Mutating a minibinder against a LUD domain-containing protein

The target is a LUD domain-containing protein from Pseudomonadota.

Target sequence: MTDARSEILQAVRSSLDLGEQRSASRVALVEKRISASEAHVQPLVEDPLIQQFCDKHAAVHGTYERVAGLTEVPSAILRHLTAKEIPIELLVGQGELLDAVLWPSDMSVEKRPATVDDSVAISEAYAGIAETGTLVLLSGQKRWTSHNFLPDDHIIILDSTLIVRHQEDIWTRLRALPDGLPRVVNLITGPSKTADVEQTVQYGAHGPRRLHLIVVEG

Starting minibinder: VEDLDEDEPIVINDNHNGKYDLVEVEYIVTPDGRTYFVFILEDEDGRRWRLTLDEYGEVVDLRRI

Predicted structure:
Amino acid sequence: MTDARSEILQAVRSSLDLGEQRSASRVALVEKRISASEAHVQPLVEDPLIQQFCDKHAAVHGTYERVAGLTEVPSAILRHLTAKEIPIELLVGQGELLDAVLWPSDMSVEKRPATVDDSVAISEAYAGIAETGTLVLLSGQKRWTSHNFLPDDHIIILDSTLIVRHQEDIWTRLRALPDGLPRVVNLITGPSKTADVEQTVQYGAHGPRRLHLIVVEG
Amino acid sequence: VEDLDEDEPIVINDNHNGKYDLVEVEYIVTPDGRTYFVFILEDEDGRRWRLTLDEYGEVVDLRRI
């Protein structure tokens, strides 16, 4: 004869088994949240950190796509540009992820500064700040400042492991760079508003009208 | 030429979440084909600065205006 406690435990297990395949990642997410709450030393923002960043970026009129790995980056770019009927003629900056991308042969990829006639630049972010949806970009050799300000469509790829919670966390990371603190840091939160306010005076620099983020999670 | 602390990075930002707010940006192409970006920045005290970067993001000039 089975007691009521044993019957209750079996009912709970049967309910969990029914959802097992679909909810495995959800169970891991819930356990991660519980662990962070119980082991309070510093808030560990696990999977919610990536989603917080994306939500904040979207709230300031950015668009985004999350991809499972670097190999999906060209197709993600293609989906975005095709949906907007923009030519597949890409300016690509230097970056650890970007340098490892295998571009399909039917994509025009150039590594040069932008002009006002260029529609698309692809940059790699140094980091993301989840609190505000802010992308951190560093200029440098083959990371041209023109890519940030001249094309109307700016596509930024971001390694999801480089999303930090607060802006102050960025300064800690930048100080740890082998070359020390950069002289100039570009913090980008959403598409440009300067074109609306200033009507870029003589030479037409105004930042991008569209800011598309590709978050690489693998 | 610079009036700012050399050990402190210049943060450029177009949405008011940094030390300097971007007021205006333009670019200049010199006769020899080099490109420079000129930023008008406003600090927390309302002072304005002209920052000139080369095409590699290196500071060429920074002065109060």
């Amino acid at each position: 004869m089975t007691d009521a406690r044993s019957e209750i435990l079996q009912a709970v297990r049967s309910s969990l088994d029914l959802g097992e395949q679909r909810s495995a990642s959800r169970v891991a997410l819930v356990e991660k949240r519980i662990s962070a709450s119980e082991a309070h030393v510093q808030p560990l923002v696990e999977d919610p950190l990536i989603q917080q960043f994306c939500d904040k970026h979207a709230a300031v009129h950015g668009t985004y796509e999350r991809v499972a790995g670097l190999t999906e980056v060209p197709s993600a770019i293609l989906r975005h540009l095709t949906a907007k009927e923009i030519p597949i003629e890409l300016l690509v900056g230097q970056g650890e992820l970007l340098d490892a991308v295998l571009w399909p042969s039917d994509m025009s990829v150039e590594k040069r500064p932008a002009t006002v006639d260029d529609s698309v630049a692809i940059s790699e972010a140094y980091a993301g700040i989840a609190e505000t949806g802010t992308l951190v970009l560093l200029s440098g050799q083959k990371r041209w400042t023109s890519h940030n300000f001249l094309p109307d469509d700016h596509i930024i790829i971001l390694d999801s492991t480089l999303i930090v919670r607060h802006q102050e966390d960025i300064w800690t990371r930048l100080r740890a760079l082998p070359d020390g603190l950069p002289r100039v840091v570009n913090l980008i939160t959403g598409p440009s508003k300067t074109a609306d306010v200033e009507q870029t005076v003589q030479y037409g620099a105004h930042g991008p009208r569209r800011l598309h983020l590709i978050v690489v999670e693998g | 030429v610079e009036d700012l602390d050399e050990d402190e990075p210049i943060v450029i930002n177009d949405n008011h979440n940094g030390k300097y707010d971007l007021v205006e940006v333009e670019y200049i192409v010199t006769p020899d084909g080099r490109t420079y970006f000129v930023f008008i920045l406003e600090d927390e005290d309302g002072r304005r600065w002209r920052l000139t970067l080369d095409e590699y993001g290196e500071v060429v000039d920074l002065r109060r205006i």

All structures and binding effects here were computed, and none was measured in a laboratory.

1. Binder mutation L53V shortened a strand 4 leucine that rested against target V184. Predicted binding versus the starting design was about equivalent. The valine only grazed target T145 and V184, and the binder gained backbone hydrogen bonds to T145 while losing a salt bridge to target R183. These changes may have offset each other. The starting design was retained.

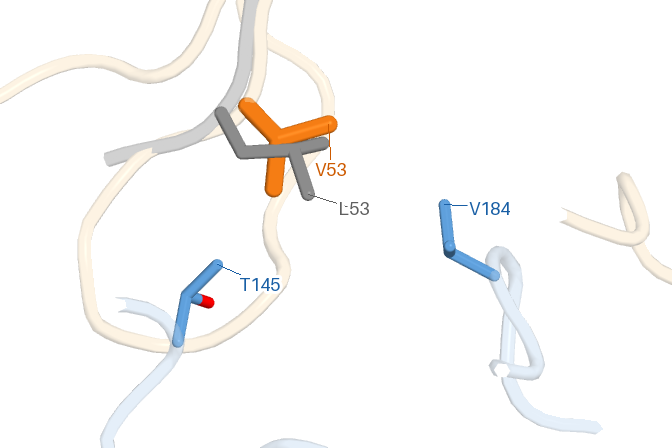
L53V near target T145 and V184, with the old side chain gray, the new one orange and target residues blue. Throughout, dashed lines are the polar contacts of just the one model drawn; only those that persist from model to model count as bonds in the text.

2. Y20R replaced a binder loop tyrosine with no lasting target contact. The prediction had the binder holding the target more tightly, making this the best design so far. The arginine made no stable contact either, but the pose moved, and binder D14 and H16 formed backbone hydrogen bonds along target L187 and T189. The benefit was probably indirect.

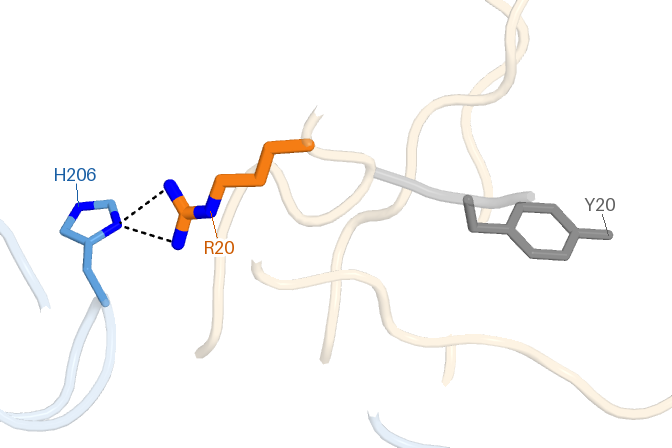
Y20R near target H206, with the old binder overlaid on the new pose.

3. D14N removed the charge from a binder loop residue whose backbone paired with target L187 and T189. The mutation left modelled binding essentially as it was and was not kept. The pairing survived a shift in pose, which makes sense for bonds that do not use the side chain.

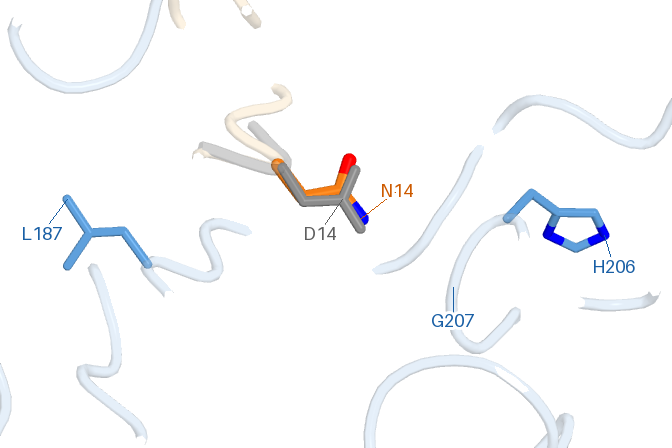
D14N near target L187, H206 and G207, with the old binder overlaid.

4. V1A/I12P/F39L changed binder V1, which brushed target R183; I12, which touched target V184 and paired with the V185 and L187 backbone; and F39, which lay against target F149. The combination rendered the binder far less potent in predicted binding, with no reliable pose. Proline lacks the amide hydrogen used in strand pairing, so I12P is a natural suspect, though it was not isolated.

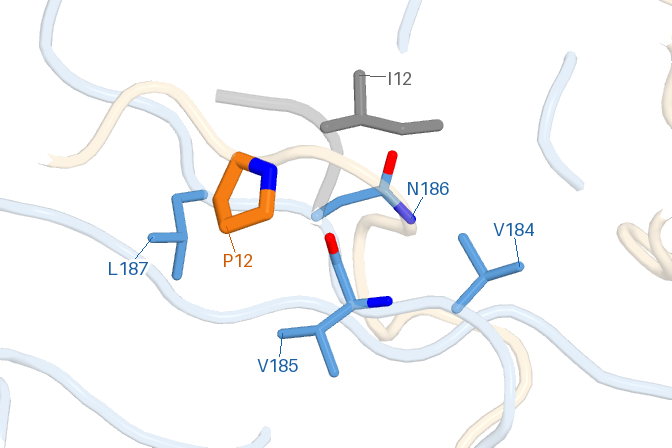
I12P overlaid on the earlier pose, beside target V184 through L187.

5. I12L/V25Y altered the same strand 1 isoleucine and a binder strand 2 valine touching target A205. Against the best design so far, the computed outcome was negative for binding. Binder L12 kept the pairing and added target N186, while Y25 reached target F149 and hydrogen-bonded to the H206 and G207 backbone. The extra contacts do not explain the loss, although the pose did move.

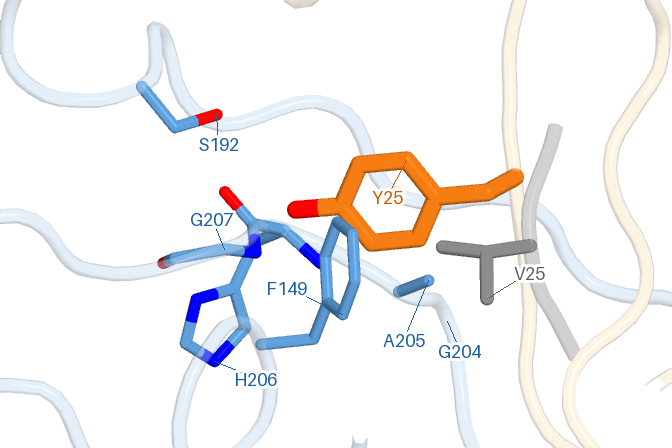
V25Y amid target F149, S192 and G204 through G207.

6. V1H changed the binder's first residue, which only skimmed target R183. Compared with the best design so far, predicted binding was roughly equivalent. The histidine found no lasting partner, suggesting that this terminus contributed little. It was not kept.

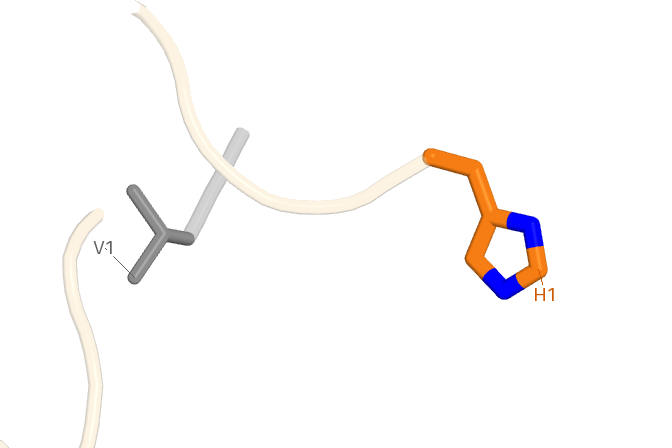
V1H with the old binder overlaid and no target residue close enough to draw.

7. P9A/N15F/F37H changed binder P9, loosely touching target W171, L181 and their neighbors; N15, against target T189; and strand 3 F37, against target T145, S146 and L150. This candidate was expected to bind far less tightly and could not be placed reliably. A more polar ring at position 37 may have spoiled the packing, but either loop mutation could also be responsible.

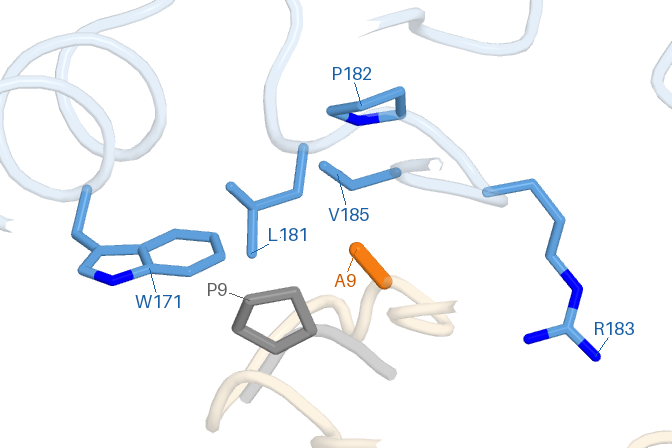
P9A near target W171, L181, P182, R183 and V185.

8. D5T/I10L/H16Y changed binder D5, which had no regular partner; I10, paired with the target R183 and V185 backbone; and H16, bonded to the target T189 backbone and touching P191 and S192. Together they greatly weakened modelled binding. With no dependable pose, contacts could not show why.

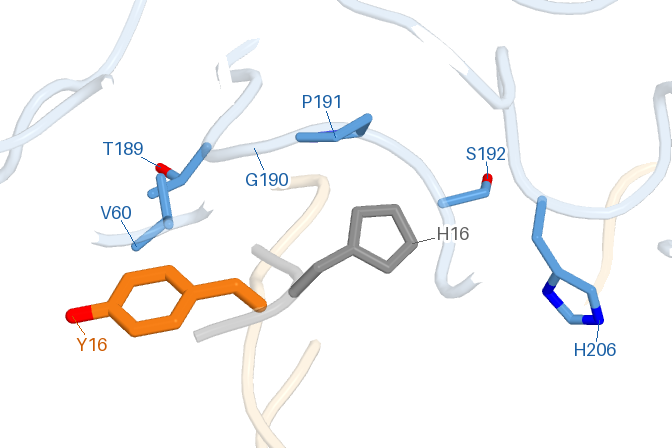
H16Y overlaid on the earlier pose, near target T189 through S192.

9. H16Q changed only that binder histidine beside target T189, P191 and S192. The binder came out neither more nor less potent in predicted binding, and the mutation was dropped. In a shifted pose, glutamine kept the T189 backbone bond and lay along target G190, P191 and K193, so the ring seemed dispensable.

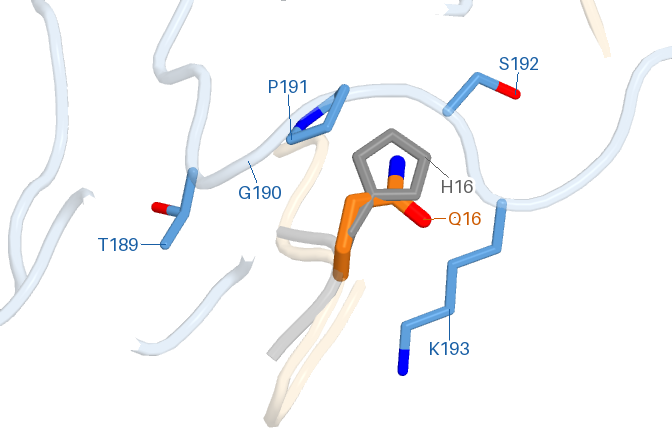
H16Q near target T189 through K193, with the old binder overlaid.

10. I10M replaced the binder isoleucine paired with target R183 and V185. Against the best design so far, the computed effect on binding was negative. The backbone bonds persisted, so contacts offered no explanation. Beta-branched isoleucine favors an extended backbone and may have held strand 1 in shape better.

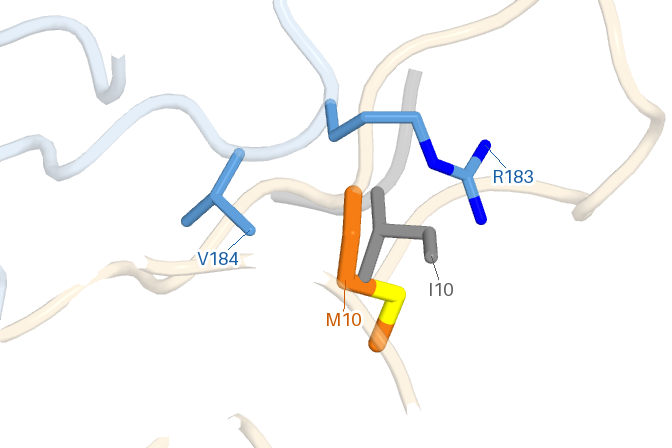
I10M beside target R183 and V184.

11. V1D/P9I/R20L changed binder V1 and P9, both lightly touching the target around R183, and R20, which had no stable contact. Predicted binding was far weaker than for the best design so far, and no trustworthy pose emerged. Losing the rigid proline or the previously helpful arginine could have mattered, but the effects cannot be separated.

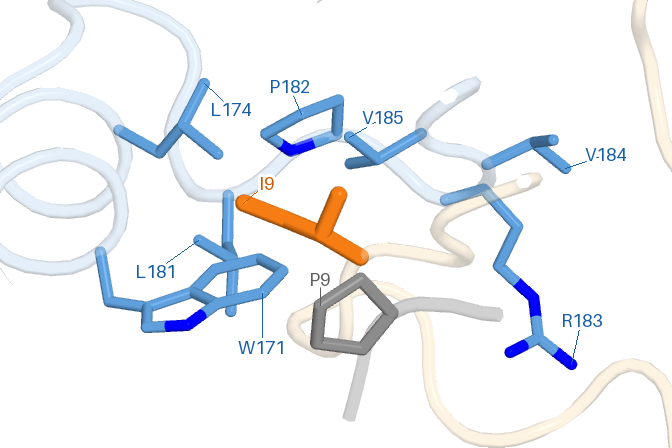
P9I overlaid on the earlier pose, near target W171, L174 and L181 through V185.

12. K19F/T35Q replaced a binder loop lysine and a strand 3 threonine, neither in sustained contact with the target. The pair was expected to bind more tightly and became the best design so far. Binder Q35 hydrogen-bonded to the target A114 backbone, while F19 had no regular partner. Glutamine's longer reach plausibly helped, though neither mutation was tested alone.

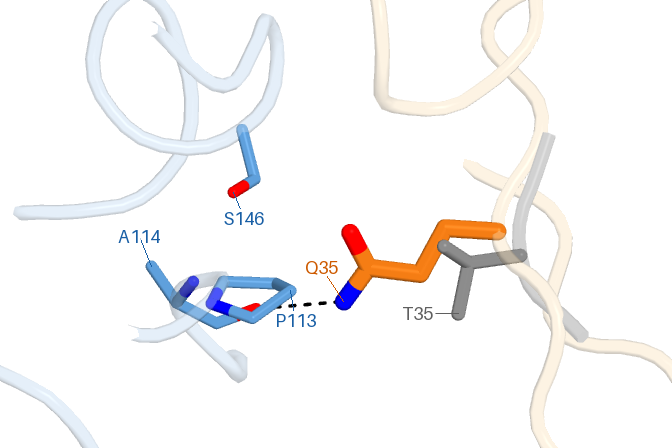
T35Q near target P113, A114 and S146.

13. I10W/D14Y/Y56Q changed binder I10, paired with target R183 and V185 and touching V184; D14, paired with target L187 and T189; and Y56, bonded to the target G140 backbone and lying against Q141 and W144. The mutations sharply weakened modelled binding. Binder Y14 reached target F149 and I188, but W10 and Q56 kept only their backbone bonds, and H16 lost its hold on target T189 and P191 as the pose moved. The lost packing may have outweighed the gains.

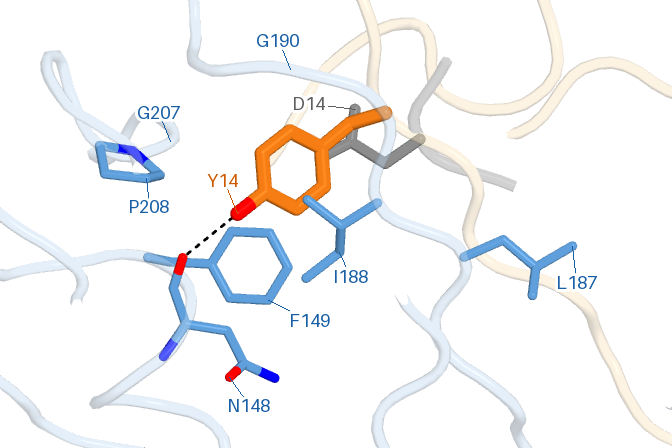
D14Y near target F149, L187, I188 and G190.

14. Q35I/F37Y changed the binder glutamine bonded to target A114 and the phenylalanine against target T145, S146 and L150. This rendered the binder far less potent in predicted binding, without a credible pose. Isoleucine cannot make that side-chain hydrogen bond, and tyrosine's hydroxyl may have crowded the patch. Either could have contributed.

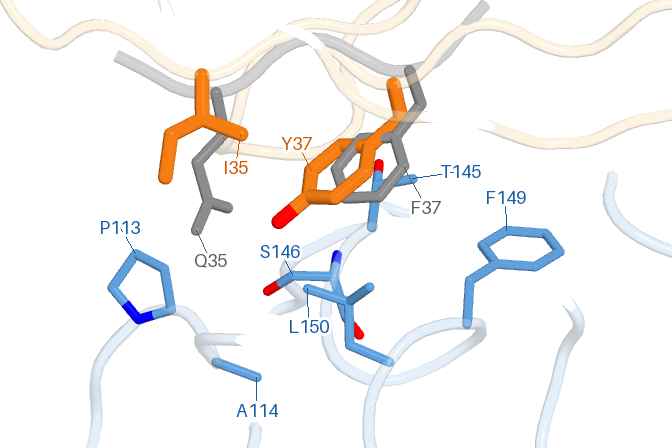
Q35I/F37Y overlaid on the earlier pose, near target A114, T145, S146 and L150.

15. I12V/E26R shortened the binder isoleucine against target V184 and reversed the charge of a strand 2 residue grazing target Y203 and A205. Against the best design so far, the computed outcome was negative for binding. In a shifted pose, binder V12 kept its backbone pairing but lost V184, and R26 brushed only A205. Thinner packing is a plausible cause, as is the charge reversal.

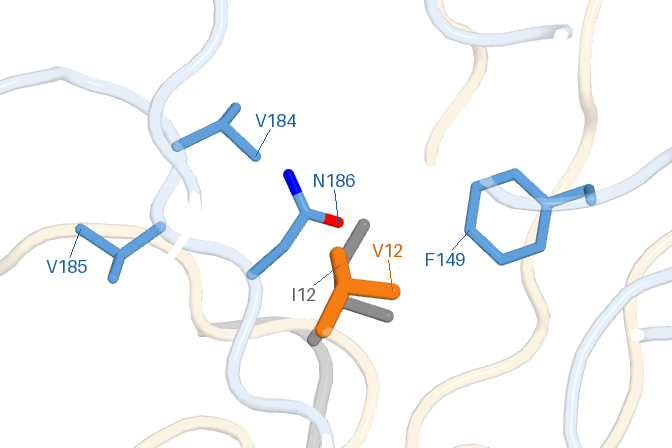
I12V near target F149 and V184 through N186, with the old binder overlaid.

16. N13D/D14N/L62Y changed binder N13, lightly touching target L187; D14, paired with target L187 and T189; and L62, on strand 5 with no lasting contact. Predicted binding was stronger than for the best design so far, and the mutations were kept. Binder D13 still only grazed L187, and Y62 found no partner. Binder N14 settled against target I188 and bonded to the T189 and G190 backbone, while N15 and N17 gained hydrogen bonds and H16 lost its T189 bond. The rearranged loop may explain the gain, but D14N alone had been neutral in an earlier background.

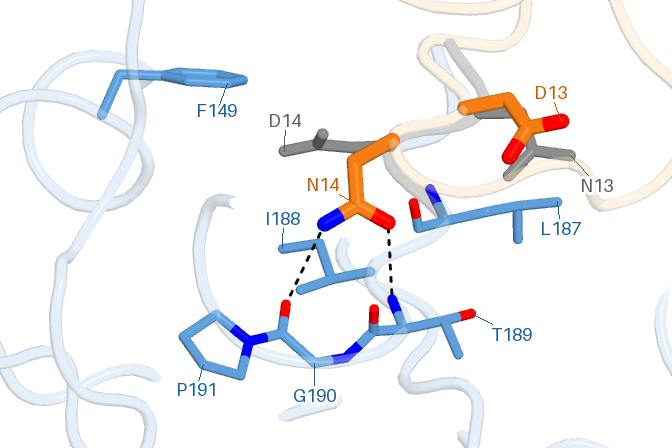
N13D/D14N near target F149 and L187 through P191.

The best design overall carried N13D/D14N/K19F/Y20R/T35Q/L62Y. It was predicted to bind far better than the start, with a confidently modelled interface in which binder F19 now lay against target Q167, W171 and L187.

Final sequence: VEDLDEDEPIVIDNNHNGFRDLVEVEYIVTPDGRQYFVFILEDEDGRRWRLTLDEYGEVVDYRRI

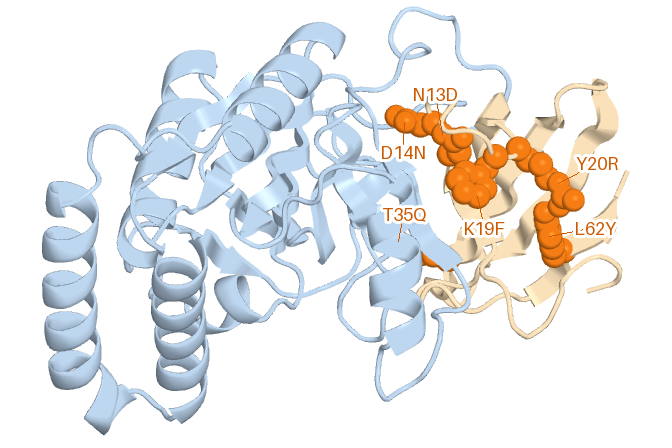
The final complex, with the target pale blue, the binder pale orange and side chains differing from the start as orange spheres.

For this target, the predictions favor a binder strand that pairs with the backbone from target R183 to L187, with isoleucine at binder positions 10 and 12. They favor a following loop rich in hydrogen-bonding side chains, here N14, N15 and N17, facing target T134, T189 and G190. Nonpolar side chains carried much of the remaining modelled interface: binder V11 and F19 against target W171 and L187, and binder Y27, F37 and F39 over target V116, F149 and L150. At the edge, binder Q35 supplied a hydrogen bond to target A114.

The predictions argue against methionine at binder position 10. More tentatively, since these came in combinations, they discourage replacing P9, I12, F37 or Y56, especially with proline in the pairing strand or a more polar ring at position 37. Added bulk and extra contacts did not by themselves ensure better predicted binding.